# Side-chain swaps in an antibody Fv against a cold shock protein

The target is a bacterial cold shock protein of the CspA family, whose members bind single-stranded nucleic acids.

Target sequence: MQTGVVKFFNESKGYGFIVEDDSNRDIFVHITGLNGATIREKDRVQFEVVEGKKGLNAVKVKKLDADY

Starting Fv: VH: EVQLVESGGGLVQPGGSLRLSCAASGFTLSNFDMNWVRQAPGKGLEWVGEIRSKHLRYTTHYAESVKGRFTISRDDSKNSLYLQMNSLKTEDTAVYYCARLWVPQRWDLSEKELATPWGQGTTVTVSS VL: DIVMTQTPLSLSVTPGQPASISCKSSQSLDQEYIDALLNWVLQKPGQSPQRLIYEASNRDSGVPDRFSGSGSGTDFTLKISRVEAEDVGVYYCMQDKDGYTFGQGTKLEIK

Predicted structure:
Amino acid sequence: MQTGVVKFFNESKGYGFIVEDDSNRDIFVHITGLNGATIREKDRVQFEVVEGKKGLNAVKVKKLDADY
Amino acid sequence: EVQLVESGGGLVQPGGSLRLSCAASGFTLSNFDMNWVRQAPGKGLEWVGEIRSKHLRYTTHYAESVKGRFTISRDDSKNSLYLQMNSLKTEDTAVYYCARLWVPQRWDLSEKELATPWGQGTTVTVSS
Amino acid sequence: DIVMTQTPLSLSVTPGQPASISCKSSQSLDQEYIDALLNWVLQKPGQSPQRLIYEASNRDSGVPDRFSGSGSGTDFTLKISRVEAEDVGVYYCMQDKDGYTFGQGTKLEIK
Repeated sequence: MQTGVVKFFNESKGYGFIVEDDSNRDIFVHITGLNGATIREKDRVQFEVVEGKKGLNAVKVKKLDADY
Repeated sequence: EVQLVESGGGLVQPGGSLRLSCAASGFTLSNFDMNWVRQAPGKGLEWVGEIRSKHLRYTTHYAESVKGRFTISRDDSKNSLYLQMNSLKTEDTAVYYCARLWVPQRWDLSEKELATPWGQGTTVTVSS
Repeated sequence: DIVMTQTPLSLSVTPGQPASISCKSSQSLDQEYIDALLNWVLQKPGQSPQRLIYEASNRDSGVPDRFSGSGSGTDFTLKISRVEAEDVGVYYCMQDKDGYTFGQGTKLEIK
């Protein structure tokens, strides 16, 4: 389970990138990996990283509350 | 392996209706945005409309020239896409293609699933 | 709506010579963090269309490297470094930033 900050999410195209904490890697995220969550630039998120043929992908993305 | 096959074209009189079908194989249709594109005889390609993926709530958008007359739908259980055409005009005469016009290339899918396939087309003729 | 304008509309090329097709959009196709949302599509005689280039400059799998795309903003170019007989057909630019819009097409013929 990893955490990071949303770099951007393009709602029209249904994808974006998350900057993973500690590593600073850009992790690709498709809308199918959001599990219905809504994310936007600068949101803090929790997610799983899956290594795929096209690089690292974020799945099971969950938005972290700012007040917690 | 990935294939789109249109059907349902034919001859229809102005004011008539026709329903086109597009059967998809080799990929799960619900994961992708899908499009209809047409080509009038001797003319260029014209986008007709889109239906978004399941994750984008199946919303539809249409070219102004067909808005209010054409309806795109999908039946993901049959892996099929449809175009209902009503109030047809002679200007609607064309070959109609179903197509996947765009997929994010970084998505963790096979190369065939990341392709942008077009069907072979089905011909609609609107004539008296 | 984003209008796409191609020039020339017809092109006759001797085999082995280069070809160049221009596409202009009525609005910028640039996006933050994403290359310009401009595609090139080829329809060979008697065939369905097929995409060659996506995001202005990226070749699809199986597309020969003699095809190259370039440009940003509103101005885009498709180049074929050495035209071959199999390259005949109609080339369309297509934007996918706001819906989808095709250019008028450029017919490429061998002289």

The site is a β-sheet face bearing Phe8, Tyr15, Phe17 and Phe28, bordered by loops carrying Lys13, Lys53 and Lys54. Antibody residues are marked VH or VL and numbered sequentially along each chain; unmarked residues belong to the target. Every structure here is predicted, and every outcome is inferred from those predictions rather than measured.

## VH Arg106→Trp

With VH Arg106→Trp, computed binding goes up sharply. The arginine lies against target Phe17 and Phe28 and hydrogen-bonds to the Lys54 backbone. Tryptophan keeps both phenylalanine contacts, packs against Lys54 and Gly55, and makes a backbone hydrogen bond to Asn57. Its broad indole ring probably helps by bridging the aromatic face and the adjoining loop. This mutant becomes the working design.

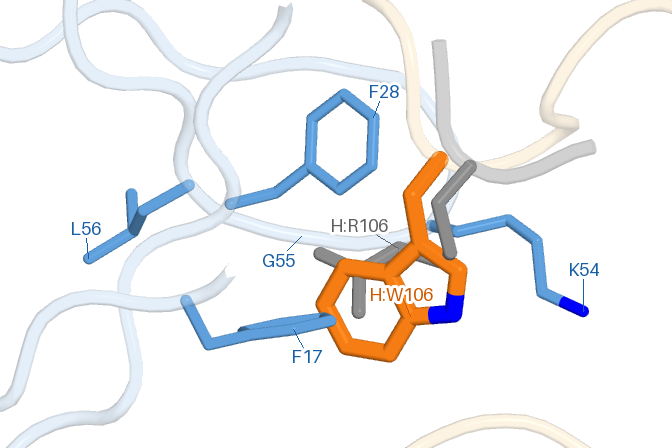
VH Arg106→Trp beside Phe17, Phe28 and Lys54, with the old side chain gray, the new one orange and target residues blue. Only one of the repeated predictions is pictured each time, with dashes for its possible hydrogen bonds; only those that persist from model to model count as bonds in the text.

## VH Asp108→Thr + VL Asp96→Gly

This pair is predicted to bind more weakly than the working design. Threonine retains the aspartate's contacts with target Val50, Gly52 and Asn57 and adds a hydrogen bond to Asn57, while glycine preserves the backbone bond to Lys13. Elsewhere, VH Trp102 loses Tyr15. That loss or glycine's flexibility could matter, but neither swap can be singled out. Both are dropped.

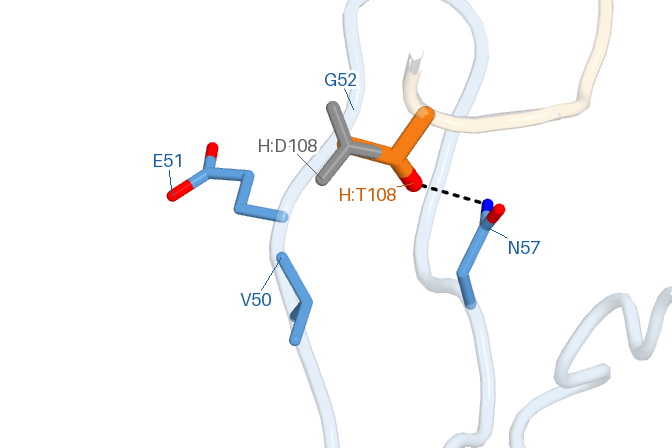
VH Asp108→Thr with target Val50, Glu51, Gly52 and Asn57.

## VH His55→Tyr + VH Gln105→Asp

The modelled interface deteriorates badly with these swaps. Tyrosine touches target Ile31 and Thr32 as histidine does, and the new aspartate adds a salt bridge to Lys54. However, VH Asp108 no longer rests against Val50 and Asn57, suggesting a disturbance of CDR-H3 that the bridge cannot offset. The working design stays as it is.

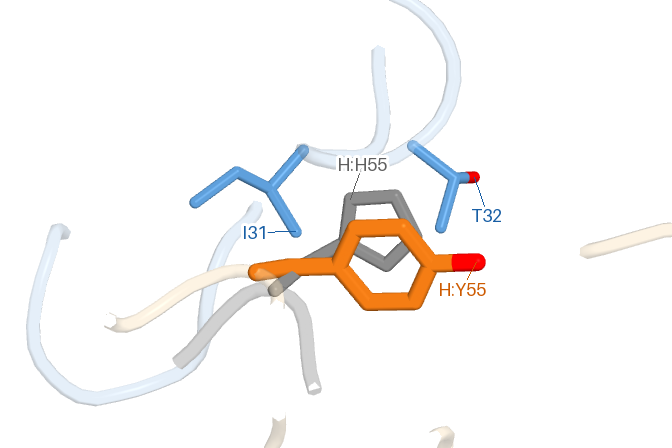
VH His55→Tyr beside target Ile31 and Thr32.

## VH Asp108→Asn

VH Asp108→Asn is predicted to be helpful and is carried forward. Asparagine keeps the packing against target Val50 and Asn57 and the backbone hydrogen bond, but loses Gly52, so the contacts do not explain the gain. Removing a negative charge near Glu51 may help. Threonine also removes that charge, but its effect is entangled with a second swap.

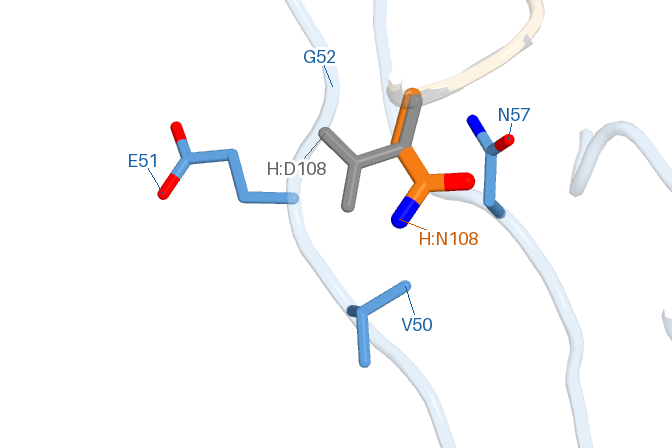
VH Asp108→Asn among target Val50, Glu51, Gly52 and Asn57.

## VH Arg52→Tyr + VH Trp106→Ile

Together, these swaps are predicted to be severely damaging, and neither is kept. They remove an arginine that hydrogen-bonds to the target's Ser12 backbone and the indole covering Phe17 and Phe28. The mutant cannot be placed reliably on the target, so its new contacts are unknown, as is each swap's share of the damage.

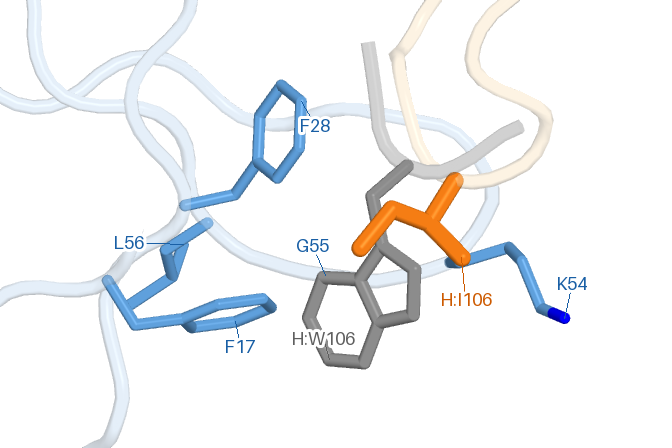
VH Trp106→Ile laid onto the earlier design's pose, near target Phe17, Phe28 and Lys54.

## VL Ile34→Leu

Computed binding is essentially unchanged by VL Ile34→Leu. Isoleucine touches target Tyr15 and Phe17, whereas leucine reaches only Tyr15. VL Tyr33 gains a hydrogen bond to Asp26, and salt bridges to Lys53 and Lys54 disappear. Either aliphatic shape seems acceptable here, and the working design retains isoleucine.

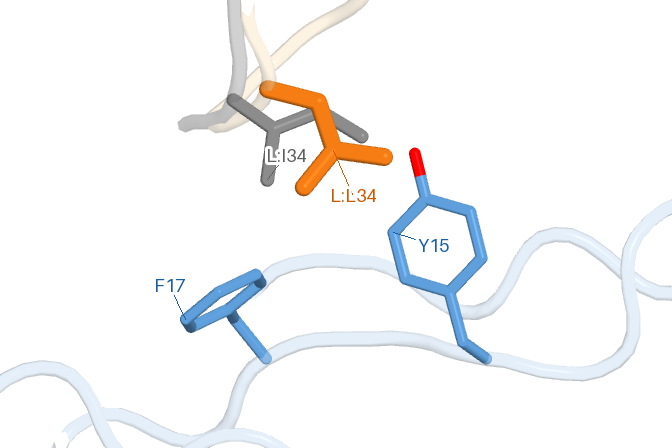
VL Ile34→Leu next to target Tyr15 and Phe17.

## VL Tyr33→His

This swap is predicted to be tolerated, with no clear gain. Tyrosine lies against target Lys7, Phe8, Phe17 and Asp26. The smaller histidine gives up Phe8 but hydrogen-bonds to Lys7 and Asp26, plausibly an even trade of packing for polar contacts. Tyrosine stays.

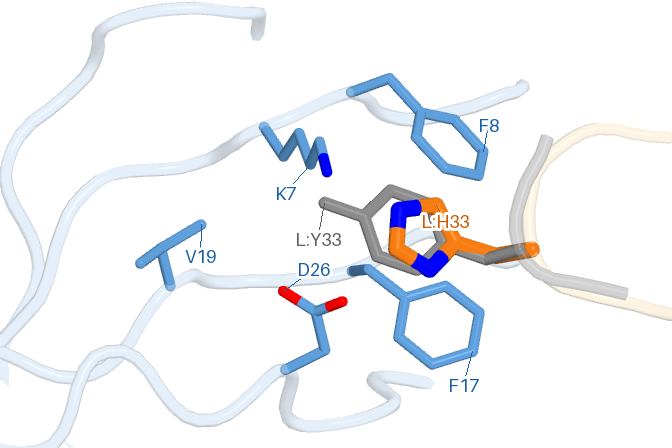
VL Tyr33→His with target Lys7, Phe8, Phe17 and Asp26.

## VL Glu55→Tyr

Computed binding goes down steeply with VL Glu55→Tyr. Glutamate forms a salt bridge with target Lys54, while tyrosine finds no lasting partner on the target. VH Trp106 also loses its hold on Lys54 and Gly55, so the cost may reflect disturbed loop packing as well as the missing charge. The swap is discarded.

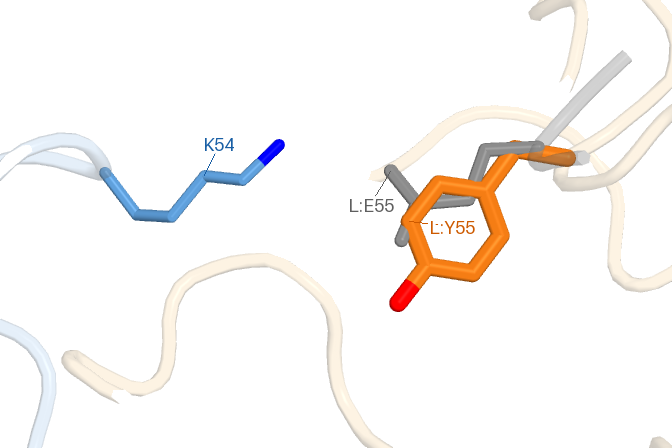
VL Glu55→Tyr near target Lys54.

## VH Trp106→Met

The methionine mutant is predicted to bind far more weakly. It still meets target Phe17 and Phe28 and keeps the backbone bond to Asn57, but lacks tryptophan's packing against Lys54 and Gly55. The salt bridge from VL Glu55 to Lys54 also goes. A flexible hydrophobic chain apparently cannot replace the wide ring, which is retained.

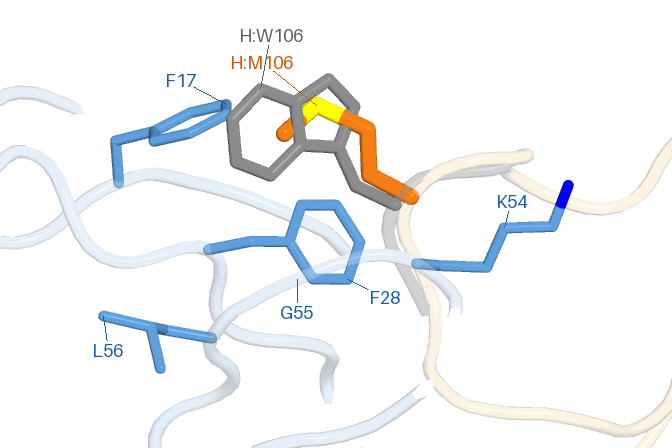
VH Trp106→Met beside target Phe17, Phe28, Lys54 and Gly55.

## VL Leu37→Gln

VL Leu37→Gln is predicted to be harmless but brings no advantage. Leucine and glutamine both only graze target Lys13, which may be why the change in polarity matters so little. The swap is not adopted.

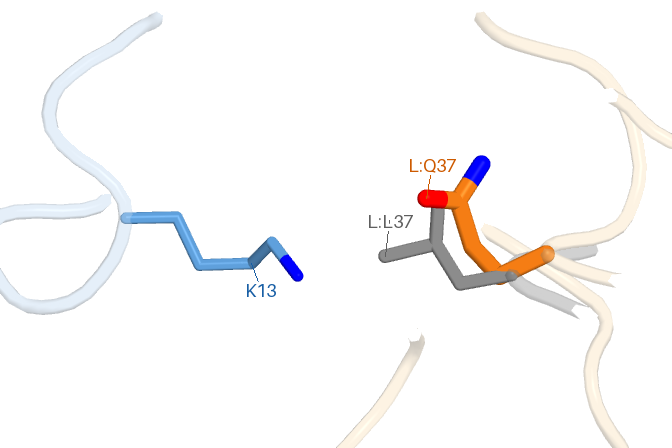
VL Leu37→Gln near target Lys13.

## VH Trp106→Arg

Restoring the starting arginine is predicted to be very harmful. Like methionine, it keeps target Phe17, Phe28 and the backbone bond to Asn57, but loses the packing against Lys54 and Gly55. VL Glu55 again loses its salt bridge. The pattern supports a role for the indole's reach into the loop, and tryptophan remains.

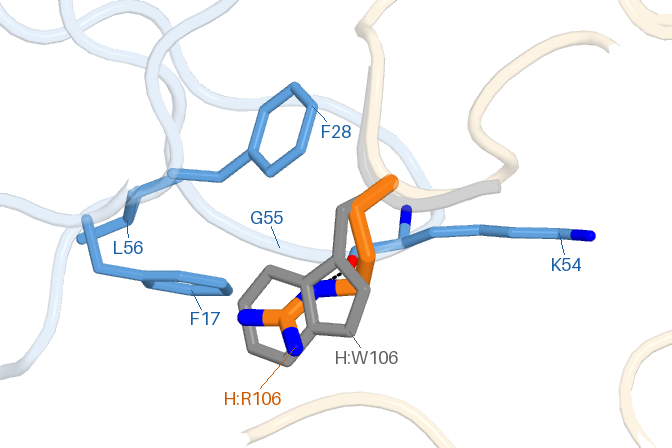
VH Trp106→Arg with target Phe17, Phe28, Lys54 and Gly55.

## VL Ile34→Leu + VL Leu37→Trp

The modelled interface improves with this pair, and both swaps enter the working design. VL Leu34 maintains contact with target Tyr15 and Phe17. VL Trp37 settles against Lys13 and Tyr15, where leucine merely brushes Lys13. Nearby, VL Tyr33 hydrogen-bonds to Asp26, and VL Tyr54 gains packing and a hydrogen bond with Lys54 as the VL Glu55 salt bridge disappears.

Because VL Ile34→Leu alone changes little, the tryptophan probably drives the gain, perhaps with help from its partner. Its ring can cover surface that leucine and glutamine leave open.

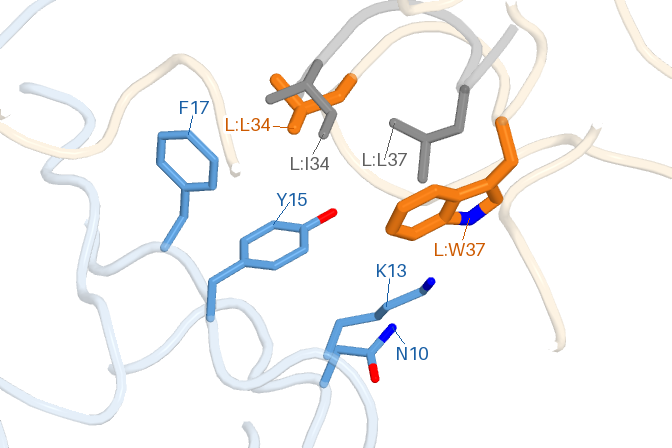
VL Ile34→Leu + VL Leu37→Trp with target Asn10, Lys13, Tyr15 and Phe17.

## VH Trp106→Leu

With leucine here, computed binding drops far below that of the new working design. Contacts with target Phe17, Phe28, Lys54 and Asn57 survive, but Gly55 is lost. So are VL Tyr54's packing against Lys54 and VL Tyr33's hydrogen bond to Asp26. Partial coverage of the loop seems insufficient, and the swap is set aside.

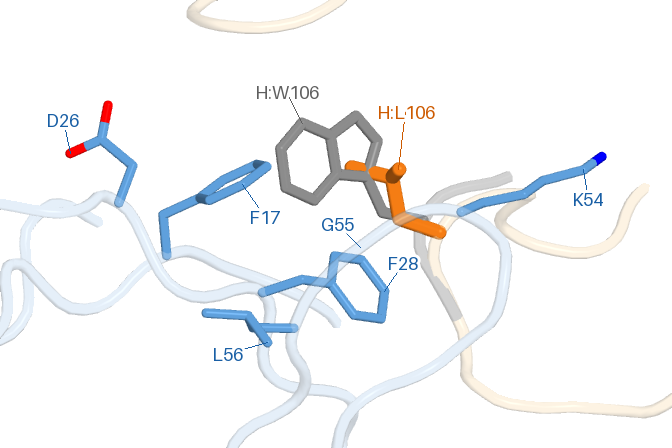
VH Trp106→Leu among target Phe17, Phe28, Lys54 and Gly55.

## VH Trp107→Leu

VH Trp107→Leu is predicted to be highly damaging. Tryptophan spans target Phe28, His30 and Thr32, while leucine falls short of Thr32, and neighboring VH Asn108 loses its packing against Asn57. New contacts elsewhere with Ile31 and Lys53 do not compensate. This position also appears to need a large ring, so tryptophan is kept.

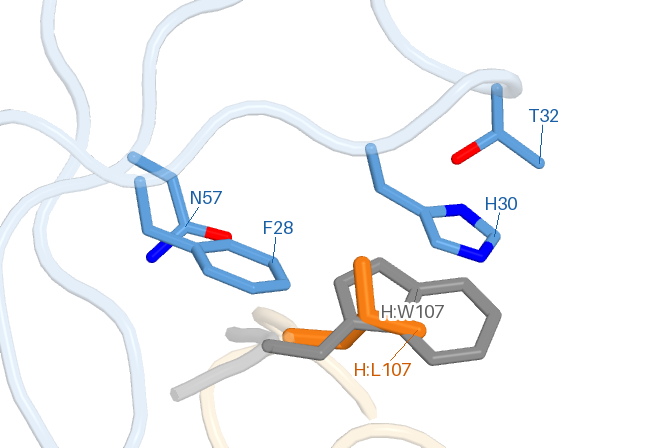
VH Trp107→Leu beside target Phe28, His30, Thr32 and Asn57.

## VL Gln31→Leu + VL Glu32→Ile

This mutant is predicted to bind much more weakly and is not carried forward. Glutamine's hydrogen bond to target Tyr15 gives way to a glancing leucine contact. Glutamate rests against Phe8, but isoleucine makes no consistent contact. Added hydrophobicity seems unproductive when the side chains fail to pack, although the two effects cannot be separated.

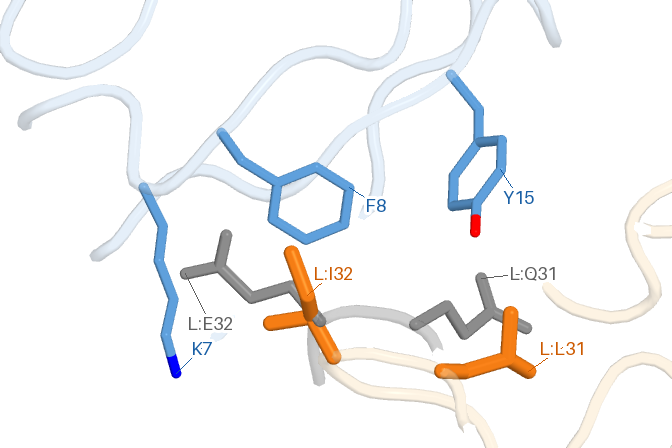
VL Gln31→Leu + VL Glu32→Ile near target Lys7, Phe8 and Tyr15.

## The resulting design

The best design combines VH Arg106→Trp + VH Asp108→Asn + VL Ile34→Leu + VL Leu37→Trp. It is predicted to bind far more tightly than the start, and its interface is modelled with confidence.

Final Fv: VH: EVQLVESGGGLVQPGGSLRLSCAASGFTLSNFDMNWVRQAPGKGLEWVGEIRSKHLRYTTHYAESVKGRFTISRDDSKNSLYLQMNSLKTEDTAVYYCARLWVPQWWNLSEKELATPWGQGTTVTVSS VL: DIVMTQTPLSLSVTPGQPASISCKSSQSLDQEYLDAWLNWVLQKPGQSPQRLIYEASNRDSGVPDRFSGSGSGTDFTLKISRVEAEDVGVYYCMQDKDGYTFGQGTKLEIK

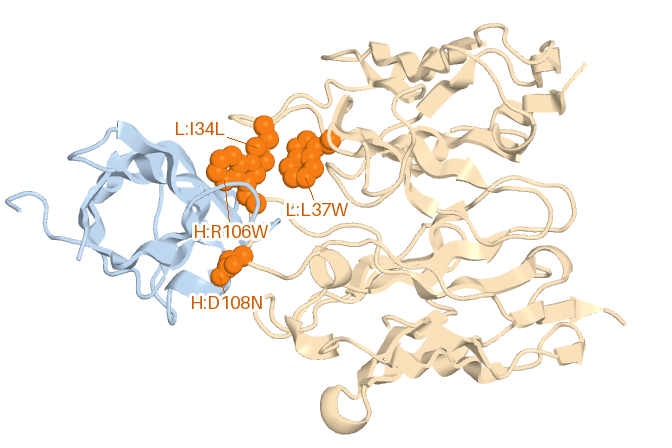
The whole final complex, with the target pale blue, the binder pale orange and side chains that differ from the start as orange spheres.

## What this target wants from a binder

The predictions favor broad aromatic side chains over the target's exposed rings. In CDR-H3, VH Trp106 links Phe17 and Phe28 to the Lys54–Gly55 loop, while VH Trp107 extends from Phe28 to Thr32. Beside them, neutral VH Asn108 is preferred to aspartate.

In CDR-L1, the models favor VL Trp37 against Lys13 and Tyr15, at least alongside VL Leu34. There is more freedom at VL 33, which accepts tyrosine or histidine, and VL 34, which accepts isoleucine or leucine.

The predictions argue against non-aromatic replacements for VH Trp106 or VH Trp107, tyrosine at VL 55, and making VL Gln31 and VL Glu32 hydrophobic together. They also suggest that an extra hydrogen bond or salt bridge is no assurance of a gain when existing packing is lost.